# Side-chain swaps in a minibinder against a C-type lectin domain

## The starting design

The target is a C-type lectin domain-containing protein from Clupeocephala. All structures and binding effects described here come from modelling, and none is an experimental observation.

Target sequence: MQKGEANVSALTSTIVKLQQESKRLQEEKEALKANLTAIMASKGTAKPPAACPTDWRLFNNSCYLISSVRANWEGGQAYCQDRGAHLAIILTAEEQTFLWDLLPRGHWNSFWFGITDGETEDVWKWIDGSPLVGGFWEENEPNNHINEDCGYIIKTRVLTRVATKSWYDAPCFMSMPFICEKKLGS

Starting binder sequence: MSKKIIDLANQLASAKNFLSKVIDRAKAEGEFDEEGQEQYNEVTEAMRERIEELEKEIAKEMSQ

Backbone model:
């Protein structure tokens, strides 16, 4: 009896001690990170974080370019590849909203990005071969279930359009501007 | 029916559907400025030319 109670008390004390040590280590980790940041800034040994090339825009760990030229989907990918990039892969609402805010508004401002169902009809995949999960499709899109299609974003003068419902499909041979993405520091 | 005719018919259906979507969107979005009208004309003319080419090619394939 008494030994069992002592064991529970000892385990409880150990749990509390481990919890306190965990909190202390987390606080020390944050303090060390802050000190390292300050030291790097004060000594000038940190060059700036890798920056995006001129005319490319930074979001998180990627650089994005809105093309000033038009191409079909494959031509857009080739253009991006010549610059060490690929047609944009858009995985989060935050990323989609960032790109949307960059796009110029106009009557027919349509922009390719890196998605297609060309390999297997109605199976959408990113340019890197990964499968699409969800997406920011407009209501009733995609709706061309025949032949090779590619995804594009529309930003028009209709002010009620929102970033998260702006994807459409079109035949991949259509010519339009496009969005390139590459990782920061590539 | 040959695989080529089937492929051409699928391309034709896709092009017609896209052209219809472009026209319907234009009706819903109202008056264009000059740049918007030029973009609309460019897209719709390209699609109509593509549709005509596909129709001619299908007709050629079916006449053999």
């Amino acid at each position: 009896m008494q030994k069992g109670e002592a064991n529970v008390s000892a385990l409880t004390s150990t749990i509390v001690k481990l919890q306190q040590e965990s909190k202390r280590l987390q606080e020390e980790k944050e303090a060390l990170k802050a000190n390292l940041t300050a030291i790097m800034a004060s000594k000038g040994t940190a060059k700036p974080p890798a920056a995006c090339p001129t005319d490319w825009r930074l979001f998180n760990n990627s650089c994005y370019l809105i093309s000033s030229v038009r191409a079909n989907w494959e031509g857009g990918q080739a253009y991006c590849q010549d610059r060490g990039a690929h047609l944009a892969i858009i995985l989060t609402a935050e990323e989609q909203t960032f790109l949307w805010d960059l796009l110029p508004r106009g009557h027919w401002n349509s922009f390719w990005f890196g998605i297609t169902d060309g390999e297997t009809e109605d199976v959408w995949k990113w340019i890197d071969g990964s499968p699409l999960v969800g997406g920011f499709w407009e209501e009733n899109e995609p709706n061309n279930h025949i032949n090779e299609d590619c995804g594009y974003i529309i930003k028009t003068r209709v002010l009620t359009r929102v970033a998260t419902k702006s994807w459409y499909d079109a035949p991949c041979f259509m010519s339009m501007p496009f969005i390139c993405e590459k990782k920061l520091g590539s | 029916m040959s695989k080529k005719i089937i492929d051409l018919a699928n391309q034709l259906a896709s092009a017609k559907n896209f052209l219809s979507k472009v026209i319907d969107r234009a009706k819903a979005e109202g008056e264009f400025d000059e740049e918007g009208q030029e973009q609309y004309n460019e897209v719709t003319e390209a699609m109509r030319e593509r549709i005509e080419e596909l129709e001619k090619e299908i007709a050629k394939e079916m006449s053999q």

The binder has 64 residues, so higher residue numbers always denote the target. It consists of two helices joined by a loop. On helix 1, S14 hydrogen-bonds to target N144, F18 rests against Y152, A170, P171 and M174, and K21 forms salt bridges with E141 and D169. Binder residues from both helices and the loop surround target W108, while M47 and R50 on helix 2 meet target M174 and F173.

## Step 1: S14N and M47I

Together, S14N and M47I are predicted to be beneficial. Serine 14 bonded only to target N144. The longer asparagine keeps that bond, adds bonds to D149 and the backbone of I146 and E148, and lies against I146, N147 and P171. I47 simply retains the M174 contact. The amide, both donor and acceptor, is the likelier source of the gain, though neither swap is tested alone. Both are carried forward.

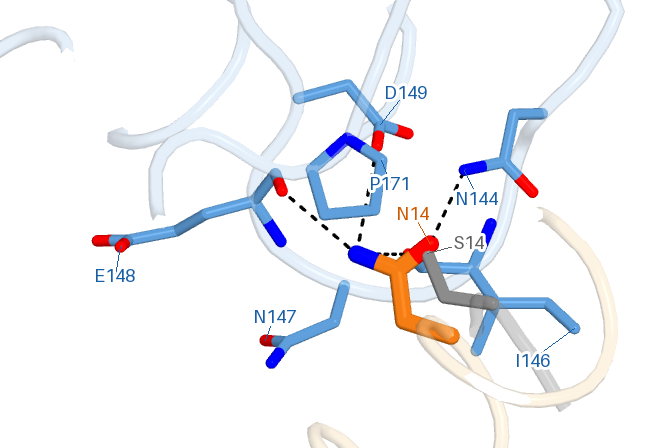
S14N beside target N144, D149 and P171, with the old side chain gray, the new one orange and target residues blue. These views use one predicted model apiece and draw its polar contacts as dashes; only those that persist from model to model count as bonds in the text.

## Step 2: F18A and K21H

The pairing of F18A with K21H is predicted to be strongly deleterious. The model cannot place the binder reliably. Alanine removes the ring covering target A170, P171 and M174, while histidine, shorter than lysine and mostly uncharged, is a poor partner for E141 and D169. Either loss could be responsible, and both swaps are discarded.

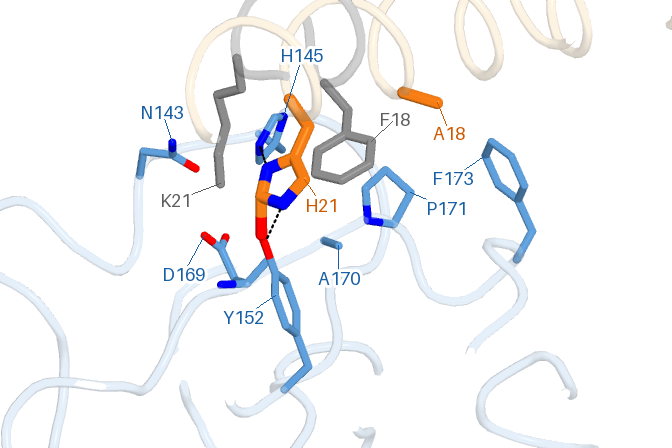
F18A and K21H with target N143, Y152, D169, A170 and P171.

## Step 3: N14M and F32H

A deleterious effect is predicted for N14M with F32H. Methionine still touches target I146, N147 and P171 but loses the asparagine's hydrogen bonds. In the binder loop, H32 gains a bond to H107 and gives up W108. Hydrophobic contact alone seems insufficient at position 14, although H32 may contribute. Neither swap is kept.

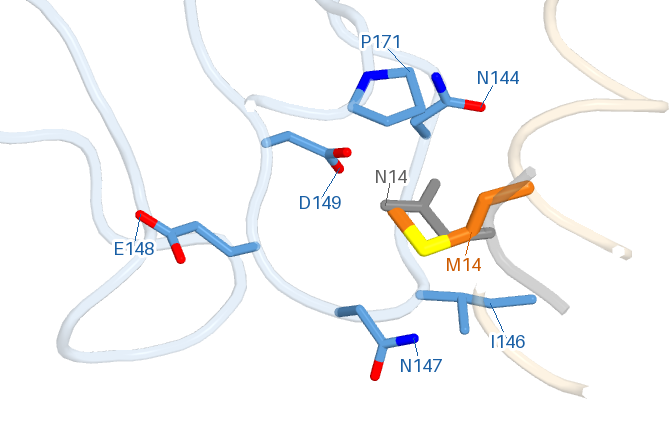
N14M among target N144, I146, N147, E148, D149 and P171.

## Step 4: A15L and D33N

Combining A15L and D33N is predicted to be deleterious, and the pair is dropped. No dependable pose emerges. Leucine may crowd target F173, which A15 touches. In the loop, D33 bonded to H107 and paired with R157, and an uncharged amide cannot preserve that salt bridge.

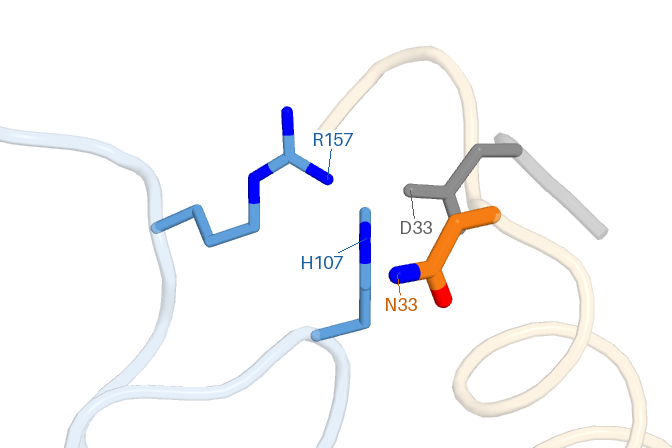
D33N with target H107 and R157.

## Step 5: N14Y and R25Q

N14Y and R25Q are predicted to be strongly deleterious as a pair. The binder's placement becomes uncertain. Tyrosine is probably too bulky for the loop around N14, and glutamine may not reproduce the contacts of R25 with target W108, I154 and Y152. The step 1 design remains the best so far.

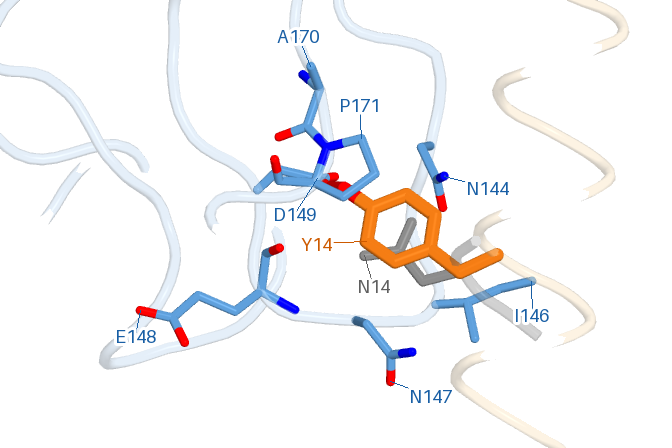
N14Y beside target N144, I146, D149 and P171.

## Step 6: A15E and G36M

The prediction for A15E with G36M is strongly deleterious, so both are set aside. Without a trustworthy pose, the cause is conjectural. Glutamate would bring charge beside the ring of target F173, and methionine adds bulk on helix 2, where glycine only grazed H107 and W108.

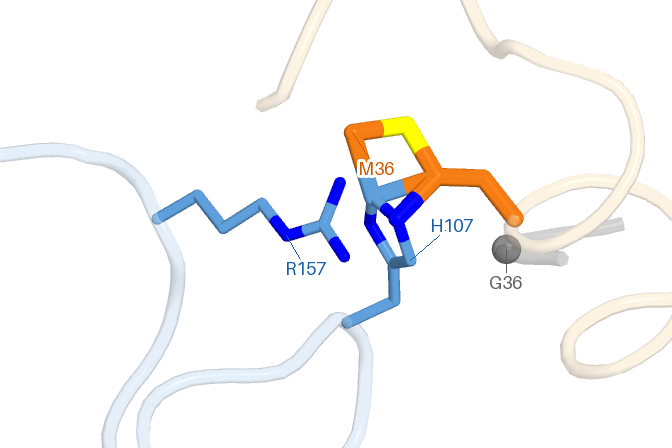
G36M with target H107 and R157.

## Step 7: A15R, Y40P and R50L

Introducing A15R, Y40P and R50L is predicted to be strongly deleterious. The model finds no convincing arrangement. Both A15 and R50 touched target F173, so that patch is altered twice. Proline removes a ring from W108 and probably distorts helix 2. None is retained.

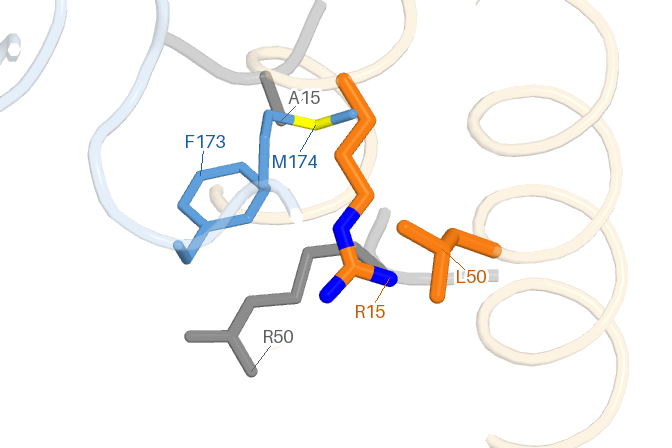
A15R and R50L with target F173 and M174.

## Step 8: F32Y and G36A

F32Y with G36A is predicted to be neutral. Y32 no longer holds steadily against target H107 or W108, whereas the new methyl of A36 meets H107 and binder E31 bonds to it. This edge of the interface appears able to exchange contacts at little cost. The best design so far is unchanged.

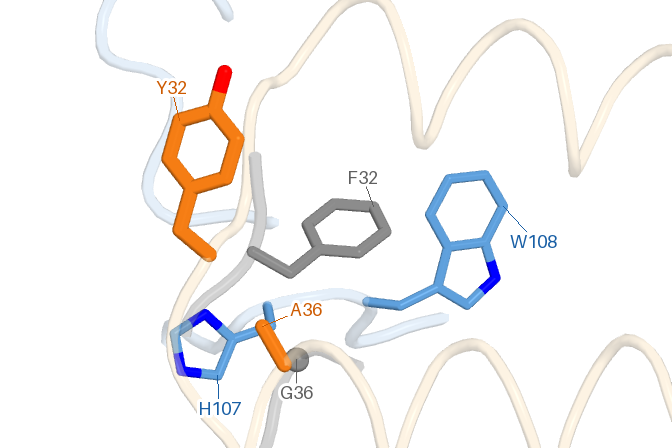
F32Y and G36A with target H107 and W108.

## Step 9: R25M, G36R and Y40W

Taken together, R25M, G36R and Y40W are predicted to be neutral and are not adopted. M25 keeps target W108 and gains Y168 but loses I154 and the Y152 bond. R36 reaches H107, W40 stays against W108, and binder F32 loses both of those partners. This tolerance at positions 25 and 36 points tentatively to N14Y and A15E as the damaging swaps in steps 5 and 6.

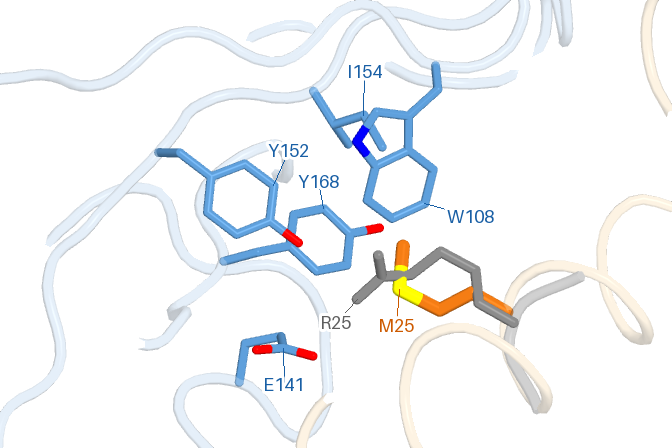
R25M among target W108, E141, Y152, I154 and Y168.

## Step 10: N17F, A46Q and R50K

A beneficial effect is predicted for N17F, A46Q and R50K. On helix 1, F17 trades a bond to target N144 and contact with I146 for a ring laid against N143 and N144. On helix 2, Q46 reaches M174 and S175, which alanine did not engage, and bonds to the S175 backbone. K50 maintains the F173 contact. The broader coverage may explain the gain, and all three enter the best design so far.

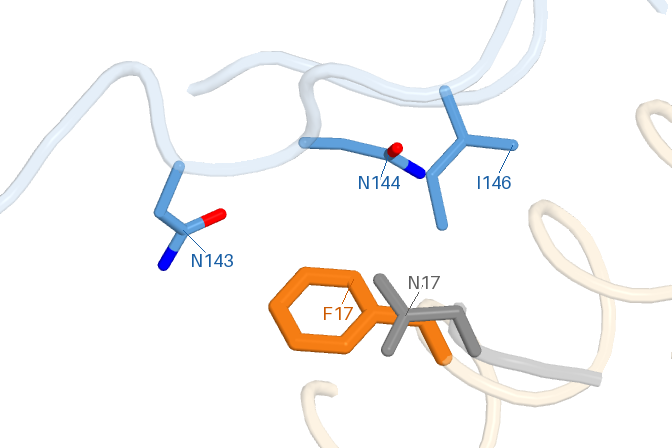
N17F with target N143, N144 and I146.

## Step 11: E29W and V43I

The swaps E29W and V43I are predicted to be strongly beneficial. At the end of helix 1, glutamate bonded to target T156 and paired with R161. Tryptophan instead spreads across W108, I154, T156, L159 and Y168, a largely hydrophobic surface suited to a broad ring. I43 keeps the valine's contact with W108. Elsewhere, binder R25 and E35 gain salt bridges to E141 and R157, and Q39 bonds to N109. Burial of the tryptophan plausibly dominates, though it is not isolated. Both swaps are carried forward.

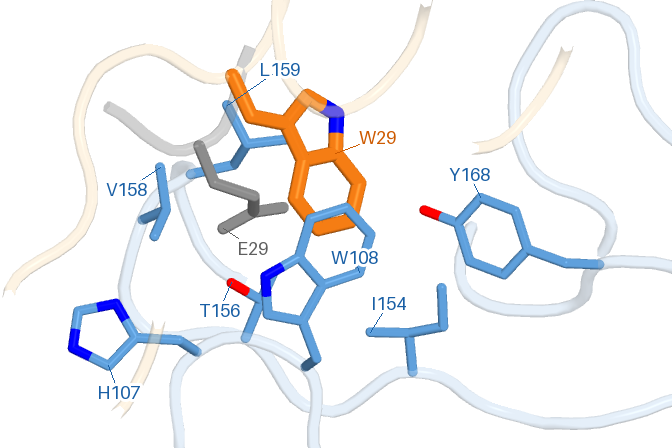
E29W among target W108, I154, T156, L159 and Y168.

## Step 12: E35G and I43V

E35G with I43V is predicted to be deleterious. Glycine forfeits the salt bridge to target R157 and may loosen helix 2. The restored valine loses W108 and only brushes M174. Either could matter, and neither is kept.

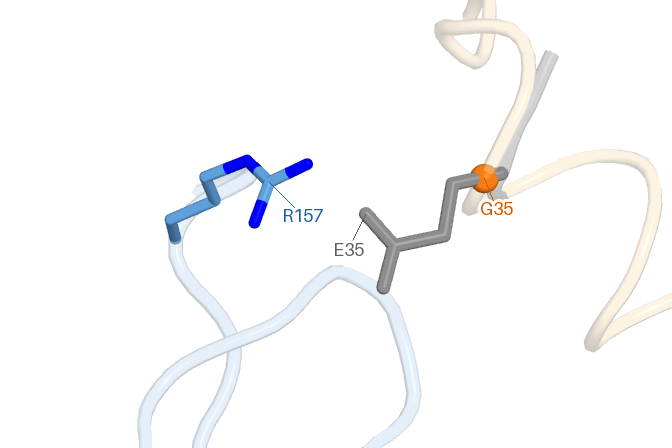
E35G with target R157.

## Step 13: N14K and I47A

For N14K and I47A, the predicted effect is strongly deleterious. Lysine bonds to the backbone of target N147 and E148 but loses the bonds to N144 and D149, despite a charge that might suit the aspartate. Alanine scarcely reaches M174. Each helix thus appears to lose support, and both swaps are rejected.

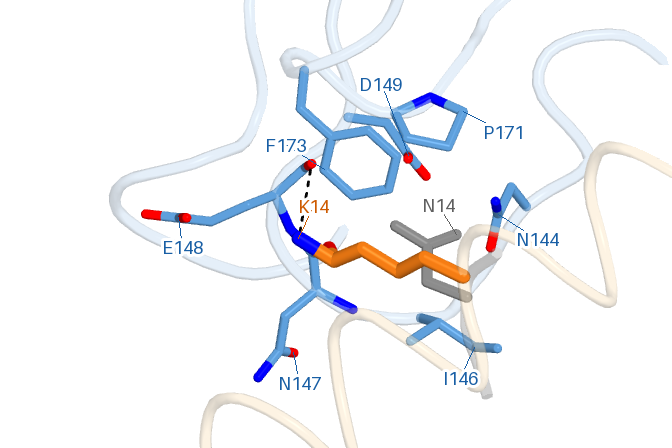
N14K beside target N144, N147, E148 and D149.

## Step 14: F18D and D33L

Making F18D and D33L is predicted to be strongly deleterious. The binding pose is unresolved. Aspartate would put charge on the nonpolar patch of target A170, P171 and M174, while leucine can neither bond to H107 nor pair with R157. The best design so far stands.

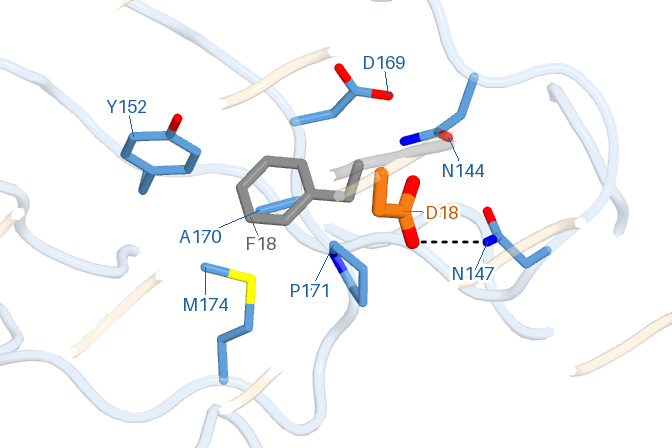
F18D with target D169, A170, P171 and M174.

## Step 15: A9L, N14S and W29E

The set A9L, N14S and W29E is predicted to be strongly deleterious and is discarded. Position 9 makes no lasting target contact with either side chain. S14 keeps bonds to target N144 and the I146 backbone but loses D149 and E148. E29 regains the R161 salt bridge and vacates the hydrophobic surface, while binder R25 loses E141 and Y152. These reversions support the joint value of N14 and W29.

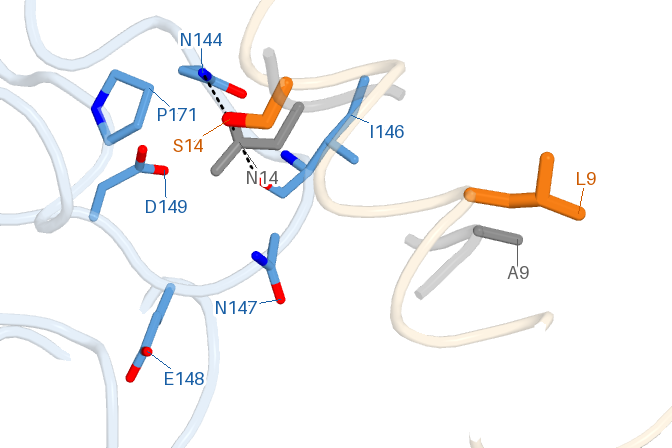
N14S and A9L, shown with target N144, I146, E148 and D149.

## Step 16: F17W, F18L and E35W

Jointly, F17W, F18L and E35W are predicted to be strongly deleterious. No reliable complex is obtained. W17 enlarges the ring beside target N143 and N144, L18 may cover the P171 patch less well, and W35 cannot form the R157 salt bridge. Their shares cannot be separated, and none is kept.

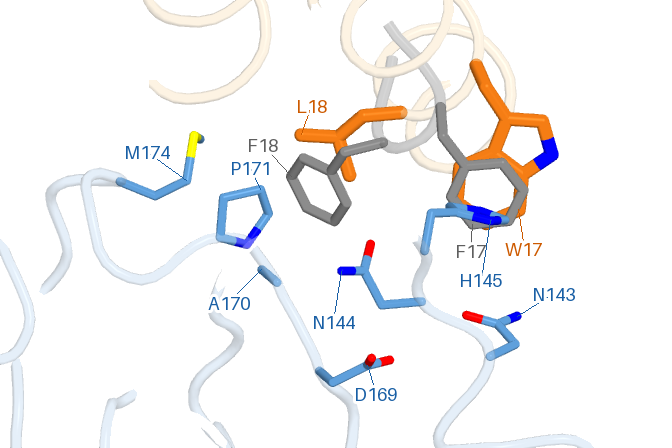
F17W and F18L with target N143, N144, A170, P171 and M174.

## The resulting design

The best design overall comes from step 11 and carries S14N, N17F, E29W, V43I, A46Q, M47I and R50K. It is predicted to be a large improvement on the start, and its interface is modelled with confidence.

Final binder sequence: MSKKIIDLANQLANAKFFLSKVIDRAKAWGEFDEEGQEQYNEITEQIREKIEELEKEIAKEMSQ

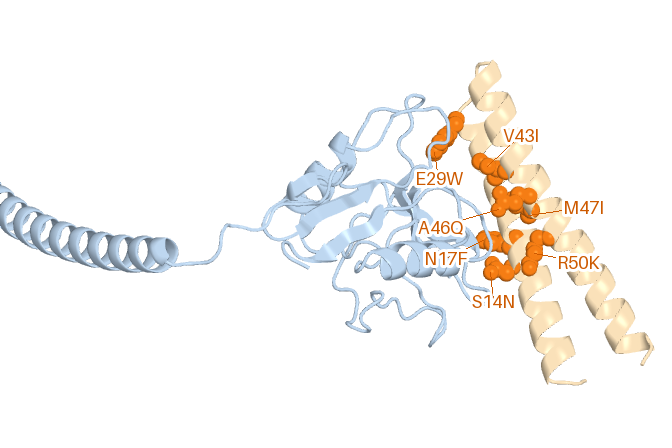
The final complex, with the target pale blue, the binder pale orange and side chains that differ from the start as orange spheres.

## What the target wants from a binder

Because swaps always came in groups, individual preferences are inferences. On helix 1, the predictions favor asparagine at 14 for the target loop from N144 to D149, phenylalanine at 18 over A170, P171 and M174, and lysine at 21 for E141 and D169. They also favor tryptophan at 29 on the hydrophobic surface beside W108, and F17 appears to suit N143 and N144.

In the loop and helix 2, they favor acidic residues at 33 and 35 facing target R157, isoleucines at 43 and 47 against W108 and M174, and glutamine at 46 reaching the S175 backbone. Binder positions 25, 32 and 36 seem more tolerant.

The predictions argue against enlarging binder A15 beside target F173, replacing N14 or F18, removing the charges that face R157, shrinking I43 or I47, and placing proline within helix 2.